# Side-chain swaps in a minibinder against a GIY-YIG domain protein

The chosen site on this GIY-YIG domain-containing protein from Bacillaceae posed a mixed chemical problem: hydrophobic side chains lay among acids, lysines and exposed loop backbone. An 81-residue helical minibinder had to cover the former while satisfying the latter.

Target: MLPTKEQLIQYLSDKMTNQDIAKIYDITFQKVIQLIKKYKINPNELRKVNKYTVYEHWLNHEVVYVGSGVWYRCRRIYNRRNSVHRQLMKDGNIDYKIVGEFDKEEEARDFEFRLIKKYKQLGQAKFNKQVN

Starting binder: QSSRIKTKKEMIQILRNFLKSGKTDPKTLREVASAIPNSKLKSSEKLRLAIIIRNLRKAKSKKEVEALKEELRRLVKRIAQ

Predicted structure:
Amino acid sequence: MLPTKEQLIQYLSDKMTNQDIAKIYDITFQKVIQLIKKYKINPNELRKVNKYTVYEHWLNHEVVYVGSGVWYRCRRIYNRRNSVHRQLMKDGNIDYKIVGEFDKEEEARDFEFRLIKKYKQLGQAKFNKQVN
Amino acid sequence: QSSRIKTKKEMIQILRNFLKSGKTDPKTLREVASAIPNSKLKSSEKLRLAIIIRNLRKAKSKKEVEALKEELRRLVKRIAQ
Repeated sequence: MLPTKEQLIQYLSDKMTNQDIAKIYDITFQKVIQLIKKYKINPNELRKVNKYTVYEHWLNHEVVYVGSGVWYRCRRIYNRRNSVHRQLMKDGNIDYKIVGEFDKEEEARDFEFRLIKKYKQLGQAKFNKQVN
Repeated sequence: QSSRIKTKKEMIQILRNFLKSGKTDPKTLREVASAIPNSKLKSSEKLRLAIIIRNLRKAKSKKEVEALKEELRRLVKRIAQ
């Protein structure tokens, strides 16, 4: 079974890696590359690889974390992440949302900071450190 | 047709039936795995399910199988919310 062009566009727009797509379909990473080329899809455009993103992690209709970074950072489960937060991500309890895309890292970090401040004032963003 | 896109509810029912059956033979795992890509689940849900089913195929002990089934039960509950 192979993804359709429309399915590939959706996965790439959702910031999935080629390896993630390969796992869904039980196919090789190389086959995913071949299909992207066959369908004349621009994966870098859909993933916006040259942008810095600001993203939110949602749990039970609240924001629990705000972060920033390149396109693949939003879903990445880091070993050094807060253990409760990491477990929530592993269990599939976190919903992910990209809320900004910027040309410069400083712009993304400034937006991230303002969002953390906003959510902290609402009693949210519990996994972010307190900001002054 | 057999390749029709499954609704979220249909896919949840497939997963619940799988868990109730207790079967983890290769044919059953292949059938569940083949349903996941052609469902209306979120991309992240498809990926998590695919990883669990792949790990069930590779599991070497009853302890591993039961841990993976419990992980699947939690994920299905989350998807169904």

All structures and outcomes were computed, with no assay behind them. Each step was compared with the incumbent, the best design so far. Swapped residues belong to the binder, and their contact partners to the target.

## 1. Positions 43, 47 and 78

The first step combined p.Ser43Met, p.Leu47Tyr and p.Arg78Tyr. In helix 3, Ser43 hydrogen-bonded to Asp14 beside Tyr11 and Met16, while Leu47 contacted Met16, Asp20, Lys23 and Ile24. Arg78, in helix 4, paired with Asp95 and bonded to the Gly92 and Asn93 backbone.

The variant was predicted to bind far more weakly and could not be placed reliably. Larger helix 3 side chains may have crowded the site.

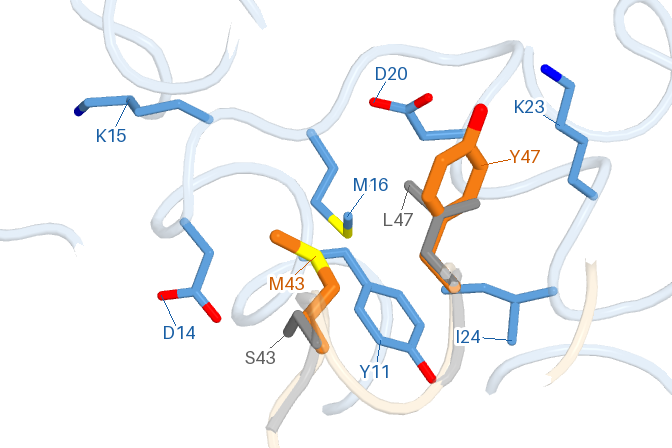
The p.Ser43Met and p.Leu47Tyr variant overlaid on the earlier pose near target Tyr11, Asp14, Met16 and Ile24, with old side chains gray, new ones orange and target residues blue. Only one of the repeated predictions is pictured each time, with dashes for its possible hydrogen bonds; a bond that most other predictions lack is treated as absent in the text.

## 2. Positions 74 and 75

In helix 4, p.Arg74Trp replaced a salt-bridge partner of Asp91, and p.Leu75Met a residue grazing Asp91 and Gly92.

The predicted effect was neutral, so the incumbent stayed. Trp74 rested against Asn93 and Met75 against Gly92, perhaps offsetting the lost charge pair.

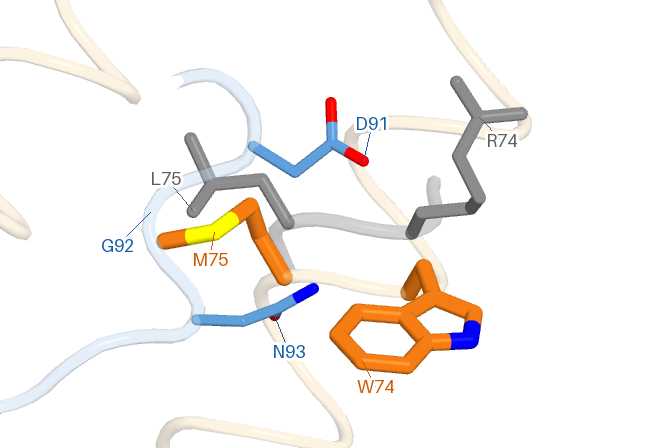
The swaps p.Arg74Trp and p.Leu75Met beside target Asp91, Gly92 and Asn93.

## 3. Positions 48 and 54

Next came p.Arg48Met and p.Arg54His in helix 3. Arg48 hydrogen-bonded to the Lys90 backbone, and Arg54 brushed Lys23.

Predicted binding hardly changed, and neither swap was kept. Met48 found no steady partner and His54 remained marginal, suggesting that neither arginine was essential at this stage.

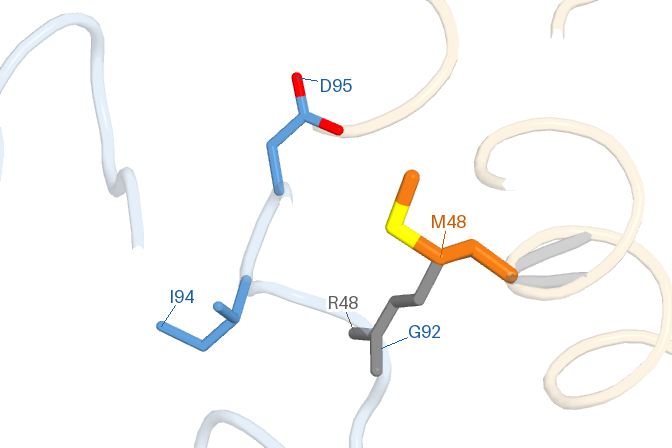
The p.Arg48Met site near target Gly92, Ile94 and Asp95, with the old binder overlaid on the new pose.

## 4. Positions 37 and 71

This step paired p.Pro37Ala in helix 2 with p.Glu71Gln in helix 4. Pro37 lay against Met1, Ile24 and Tyr25, while Glu71 skimmed Lys90.

The variant was predicted to bind more tightly and became the incumbent. Ala37 gained a backbone hydrogen bond to Tyr25, plausibly because alanine has the amide hydrogen that proline lacks. Gln71 lightly touched Asp91, where removing a negative charge may also have helped.

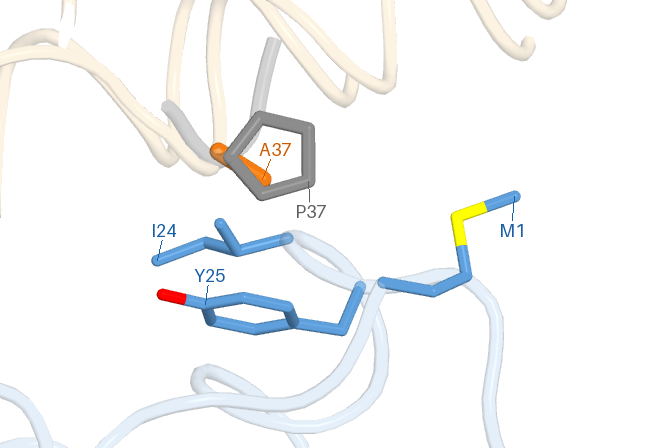
The p.Pro37Ala swap beside target Met1, Ile24 and Tyr25.

## 5. Positions 43 and 54

Here p.Ser43Leu removed the hydroxyl bonded to Asp14, and p.Arg54Lys altered a residue at the edge of Lys23.

The predicted effect was strongly negative, with no dependable pose. Since position 54 had tolerated histidine, leucine's bulk and missing hydroxyl were the likelier cause.

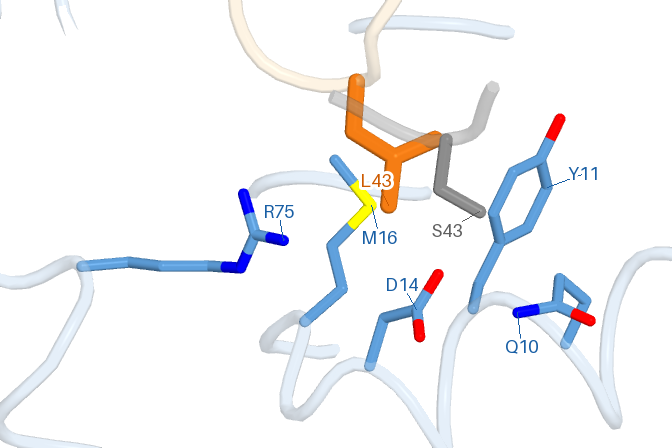
The p.Ser43Leu swap among target Tyr11, Asp14 and Met16.

## 6. Positions 5, 43 and 46

The swaps were p.Ile5Asn, p.Ser43Lys and p.Lys46Leu. Ile5, in a loop, grazed Gln7. Ser43 bonded to Asp14, and Lys46, in helix 3, bonded to Tyr11 while contacting Ile24.

Much weaker binding was predicted, and the placement was uncertain. Leucine could not reproduce the Tyr11 bond, and lysine may have been too long for position 43 despite the nearby acid.

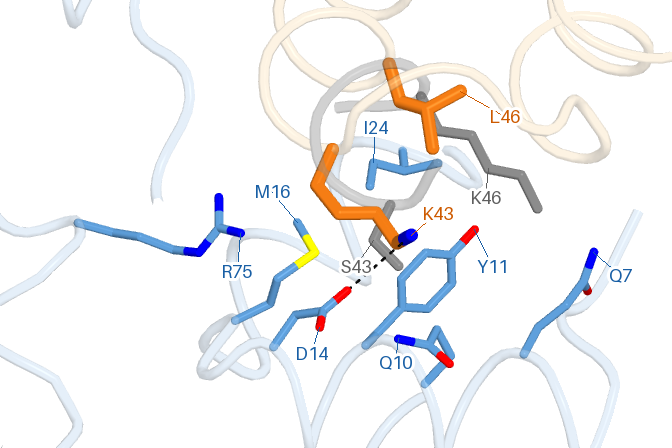
The swaps p.Ser43Lys and p.Lys46Leu near target Tyr11, Asp14 and Ile24.

## 7. Positions 3 and 9

Both p.Ser3Asn, in the N-terminal loop, and p.Lys9Glu, in helix 1, changed residues without steady target contacts.

The predicted effect was negligible, and the incumbent remained. The new side chains also stayed clear of the target, which probably explained why even a charge reversal was tolerated.

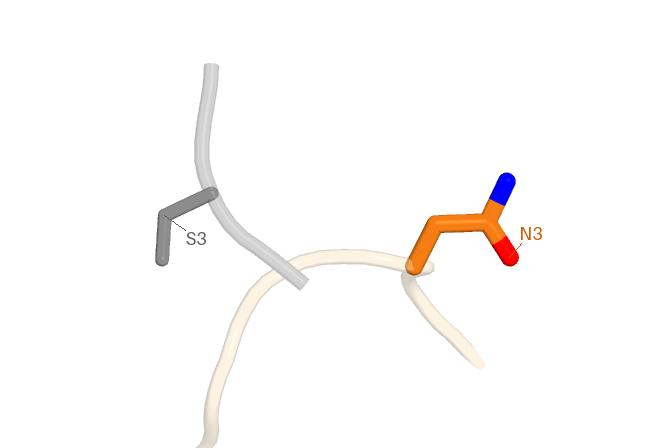
The p.Ser3Asn site with the old binder overlaid on the new pose and no target residue close enough to draw.

## 8. Positions 43, 50 and 71

This step introduced p.Ser43Gly, p.Ala50Glu and p.Gln71Met. Ser43 bonded to Asp14, Ala50 in helix 3 skimmed Lys23 and Ile24, and Gln71 brushed Asp91.

The variant was predicted to bind far more weakly, without a trustworthy pose. Glycine lacks the hydroxyl and can loosen a helix, while glutamate may have sat poorly against hydrophobic Ile24.

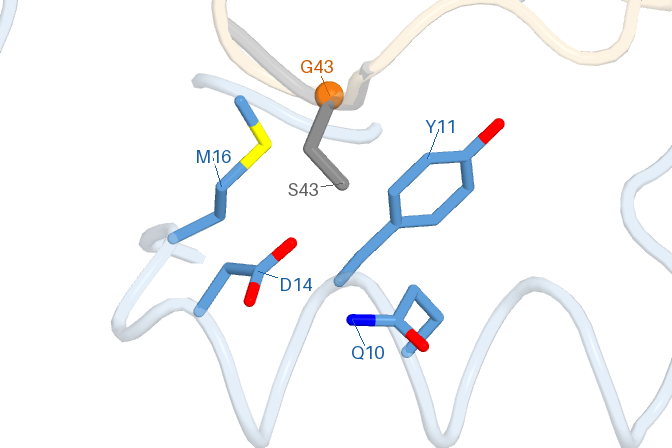
The p.Ser43Gly variant overlaid on the earlier pose near target Tyr11, Asp14 and Met16.

## 9. Positions 46 and 48

The swaps p.Lys46Arg and p.Arg48Lys exchanged basic residues. Lys46 contacted Tyr11 and Ile24, while Arg48 now bonded to the Met89 backbone and touched Gly92.

The predicted effect was strongly negative. Arg46 kept the Tyr11 bond but left Ile24, and Lys48 moved to Asp95 and the Ile94 backbone. Binder Ala37 lost its Tyr25 bond, suggesting that conserving charge had not conserved the fit.

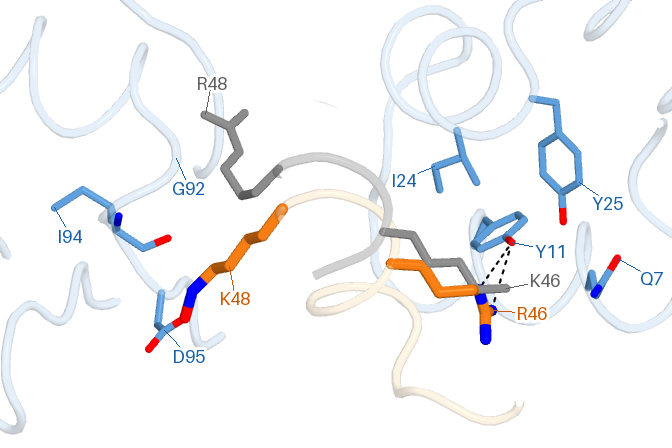
The swaps p.Lys46Arg and p.Arg48Lys with target Tyr11, Ile24, Ile94 and Asp95.

## 10. Positions 50 and 78

Next, p.Ala50Leu enlarged a residue grazing Lys23 and Ile24, and p.Arg78Phe replaced one bonded to the Asn93 backbone.

Predicted binding was much weaker. Leu50 contacted Ile24, and Phe78 reached Asn60 and His61. These new contacts did not explain the loss, although leucine may have hindered close approach of helix 3.

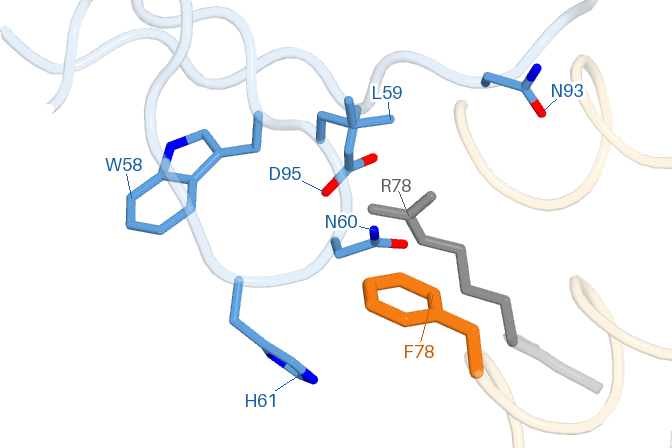
The p.Arg78Phe swap near target Asn60, His61 and Asn93.

## 11. Positions 43 and 71

The step combined p.Ser43Phe, at the Asp14 hydrogen bond, with p.Gln71Lys, on the fringe of Asp91.

The predicted effect was strongly negative, and the pose shifted. Phe43 lay against Met16, Asp20 and Ile24, while Lys71 had no steady partner. Binder Lys46 lost its packing against Tyr11 and Leu47 left Met16, as though the ring had displaced helix 3.

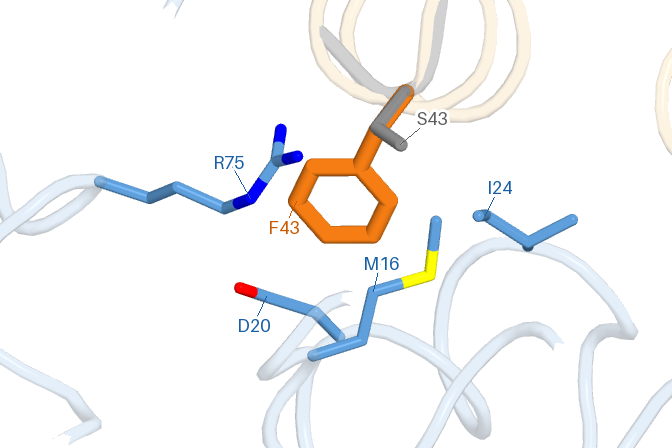
The p.Ser43Phe site near target Met16, Asp20 and Ile24, with the old binder overlaid on the new pose.

## 12. Positions 4 and 75

Here p.Arg4Gly changed a loop residue away from the interface, and p.Leu75Phe one that brushed Gly92.

Binding was predicted to stay about the same, and neither swap advanced. Phe75 settled against Gly92, and binder Arg48 gained backbone bonds to Lys90 and Asp91, apparently without net benefit.

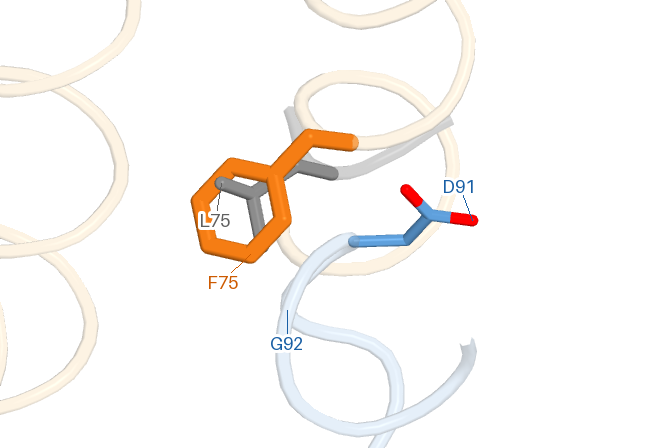
The p.Leu75Phe swap beside target Asp91 and Gly92.

## 13. Positions 46, 51 and 75

The swaps were p.Lys46Met, p.Ile51Met and p.Leu75Phe. Lys46 bonded to Tyr11, Ile51 in helix 3 grazed Lys90, and Leu75 skimmed Gly92.

The variant was predicted to bind far more weakly. Met46 still contacted Tyr11 and Ile24 but lost the hydrogen bond, Met51 touched Lys23, and Phe75 had no steady contact. Because Phe75 had been tolerated in step 12, suspicion fell on the methionines.

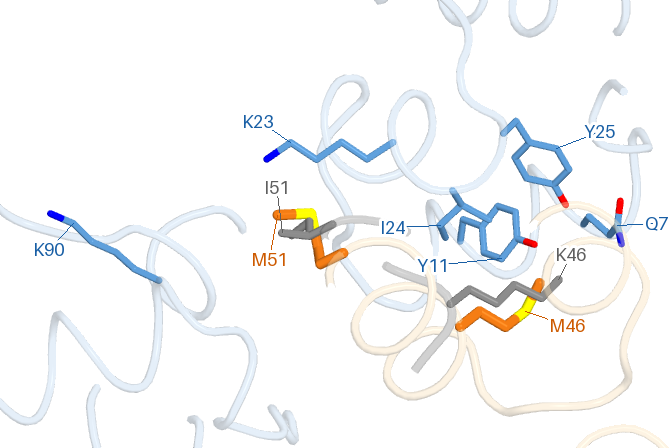
The swaps p.Lys46Met and p.Ile51Met near target Tyr11, Lys23 and Ile24.

## 14. Positions 33, 41 and 78

This step joined p.Ala33Met, p.Leu41Ala and p.Arg78Glu. Ala33 in helix 2 grazed Ile24, loop residue Leu41 had no steady partner, and Arg78 bonded to the Asn93 backbone.

The variant was predicted to bind far more tightly and became the incumbent. Met33 only brushed Lys23 and Ile24, and neither Ala41 nor Glu78 held a contact. However, binder Ala50 now rested on Ile24, and Ile51 on Asp91 and Gly92. The gain may have reflected better seating of helix 3, but no single swap could be credited.

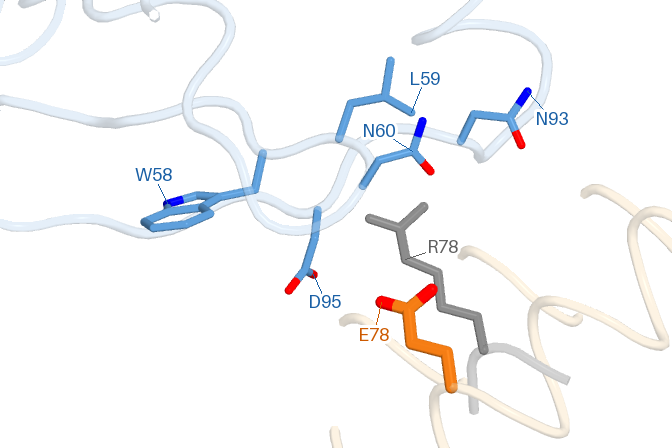
The p.Arg78Glu swap near target Asn60, Asn93 and Asp95.

## 15. Positions 33, 50 and 51

Next came p.Met33Leu, p.Ala50Thr and p.Ile51Asp. Met33 skimmed Lys23 and Ile24, Ala50 contacted Ile24, and Ile51 covered Asp91 and Gly92.

The predicted effect was negative. Leu33 grazed Ile24, Thr50 touched Lys23 and Ile24, and Asp51 formed a salt bridge with Lys23. That pair apparently did not repay the lost contacts of position 51, of binder Lys46 with Ile24, and of Leu47 with Lys23.

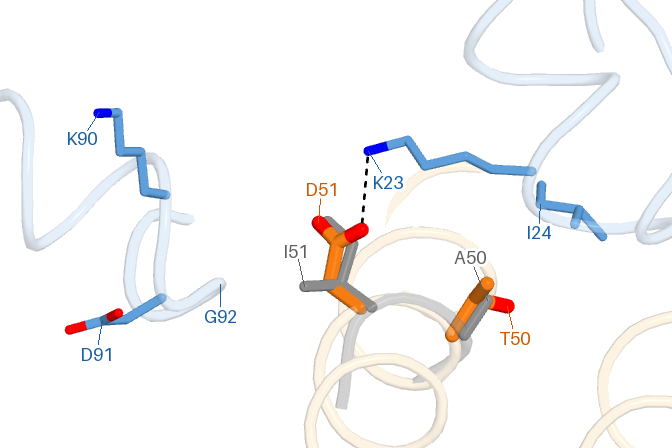
The swaps p.Ala50Thr and p.Ile51Asp near target Lys23, Ile24, Asp91 and Gly92.

## 16. Positions 48 and 52

In helix 3, p.Arg48Gln replaced a residue now bonded to the Gly92 backbone and lying along Ile94 and Asp95, while p.Ile52Glu changed one grazing Asp91.

Much weaker binding was predicted. Neither new residue held a contact, and binder Ile51 and Gln71 lost their hold on the target's Asp91 region. Repulsion between Glu52 and Asp91, or glutamine's shorter reach, could have been responsible.

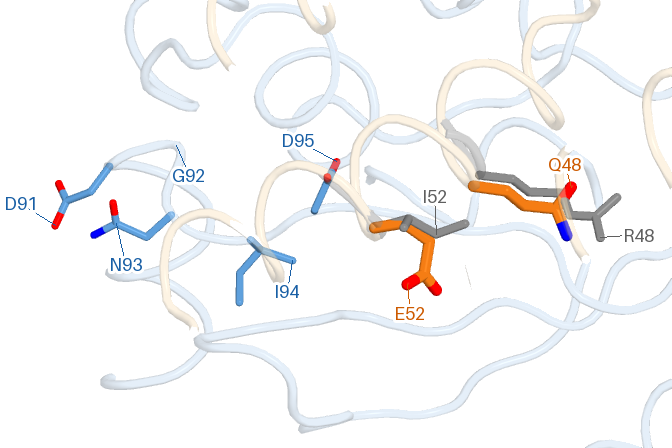
The swaps p.Arg48Gln and p.Ile52Glu near target Asp91, Gly92, Ile94 and Asp95.

## 17. Positions 50 and 54

The step paired p.Ala50Lys with p.Arg54Asn. Ala50 sat against Ile24, while Arg54 now contacted Lys23 and formed a salt bridge with Asp26.

The predicted effect was strongly negative, and no reliable pose emerged. Lysine probably added unwelcome bulk and charge near target Lys23, and asparagine could not maintain the salt bridge.

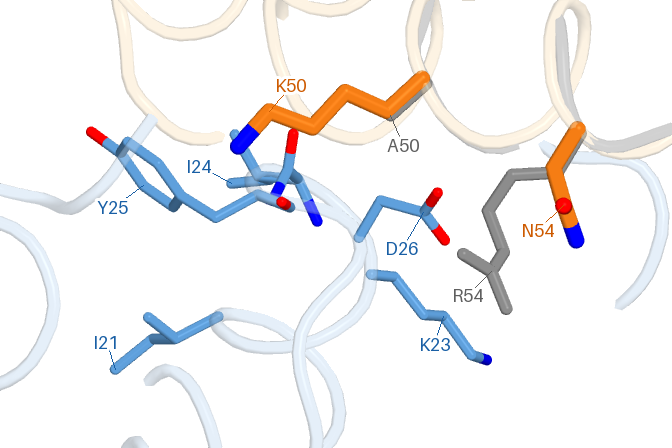
The p.Ala50Lys and p.Arg54Asn variant overlaid on the earlier pose near target Lys23, Ile24 and Asp26.

## The best design and what the predictions favored

The step 14 design was the best overall, carrying p.Ala33Met, p.Pro37Ala, p.Leu41Ala, p.Glu71Gln and p.Arg78Glu. It was predicted to bind far more tightly than the start, with a confidently modelled interface.

Final binder: QSSRIKTKKEMIQILRNFLKSGKTDPKTLREVMSAIANSKAKSSEKLRLAIIIRNLRKAKSKKEVEALKEQLRRLVKEIAQ

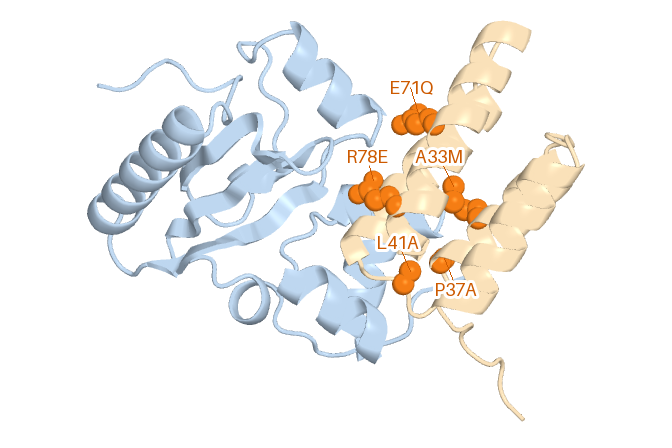
The final complex, with the target pale blue, the binder pale orange and side chains that differ from the start as orange spheres.

The predictions favored a closely seated helix 3: a small hydroxyl at binder position 43 for target Asp14, lysine at 46 for Tyr11, leucine at 47 against Met16 and Ile24, alanine at 50 against Ile24, and isoleucine at 51 over Gly92. Around this core, binder Arg48 and Gln71 bonded to the target's Asp91–Asn93 stretch, Ser44 to Asp95, and Arg54 and Arg57 paired with Asp26. Binder Ala37 offered its backbone to target Tyr25 and Gln7.

Because swaps came in groups, these preferences remained inferences. Every variant that replaced binder Ser43 or Lys46, enlarged Ala50, or placed an acid at 51 or 52 was predicted to bind more weakly. The predictions therefore favored avoiding such changes, even when they offered an extra salt bridge or hydrophobic contact.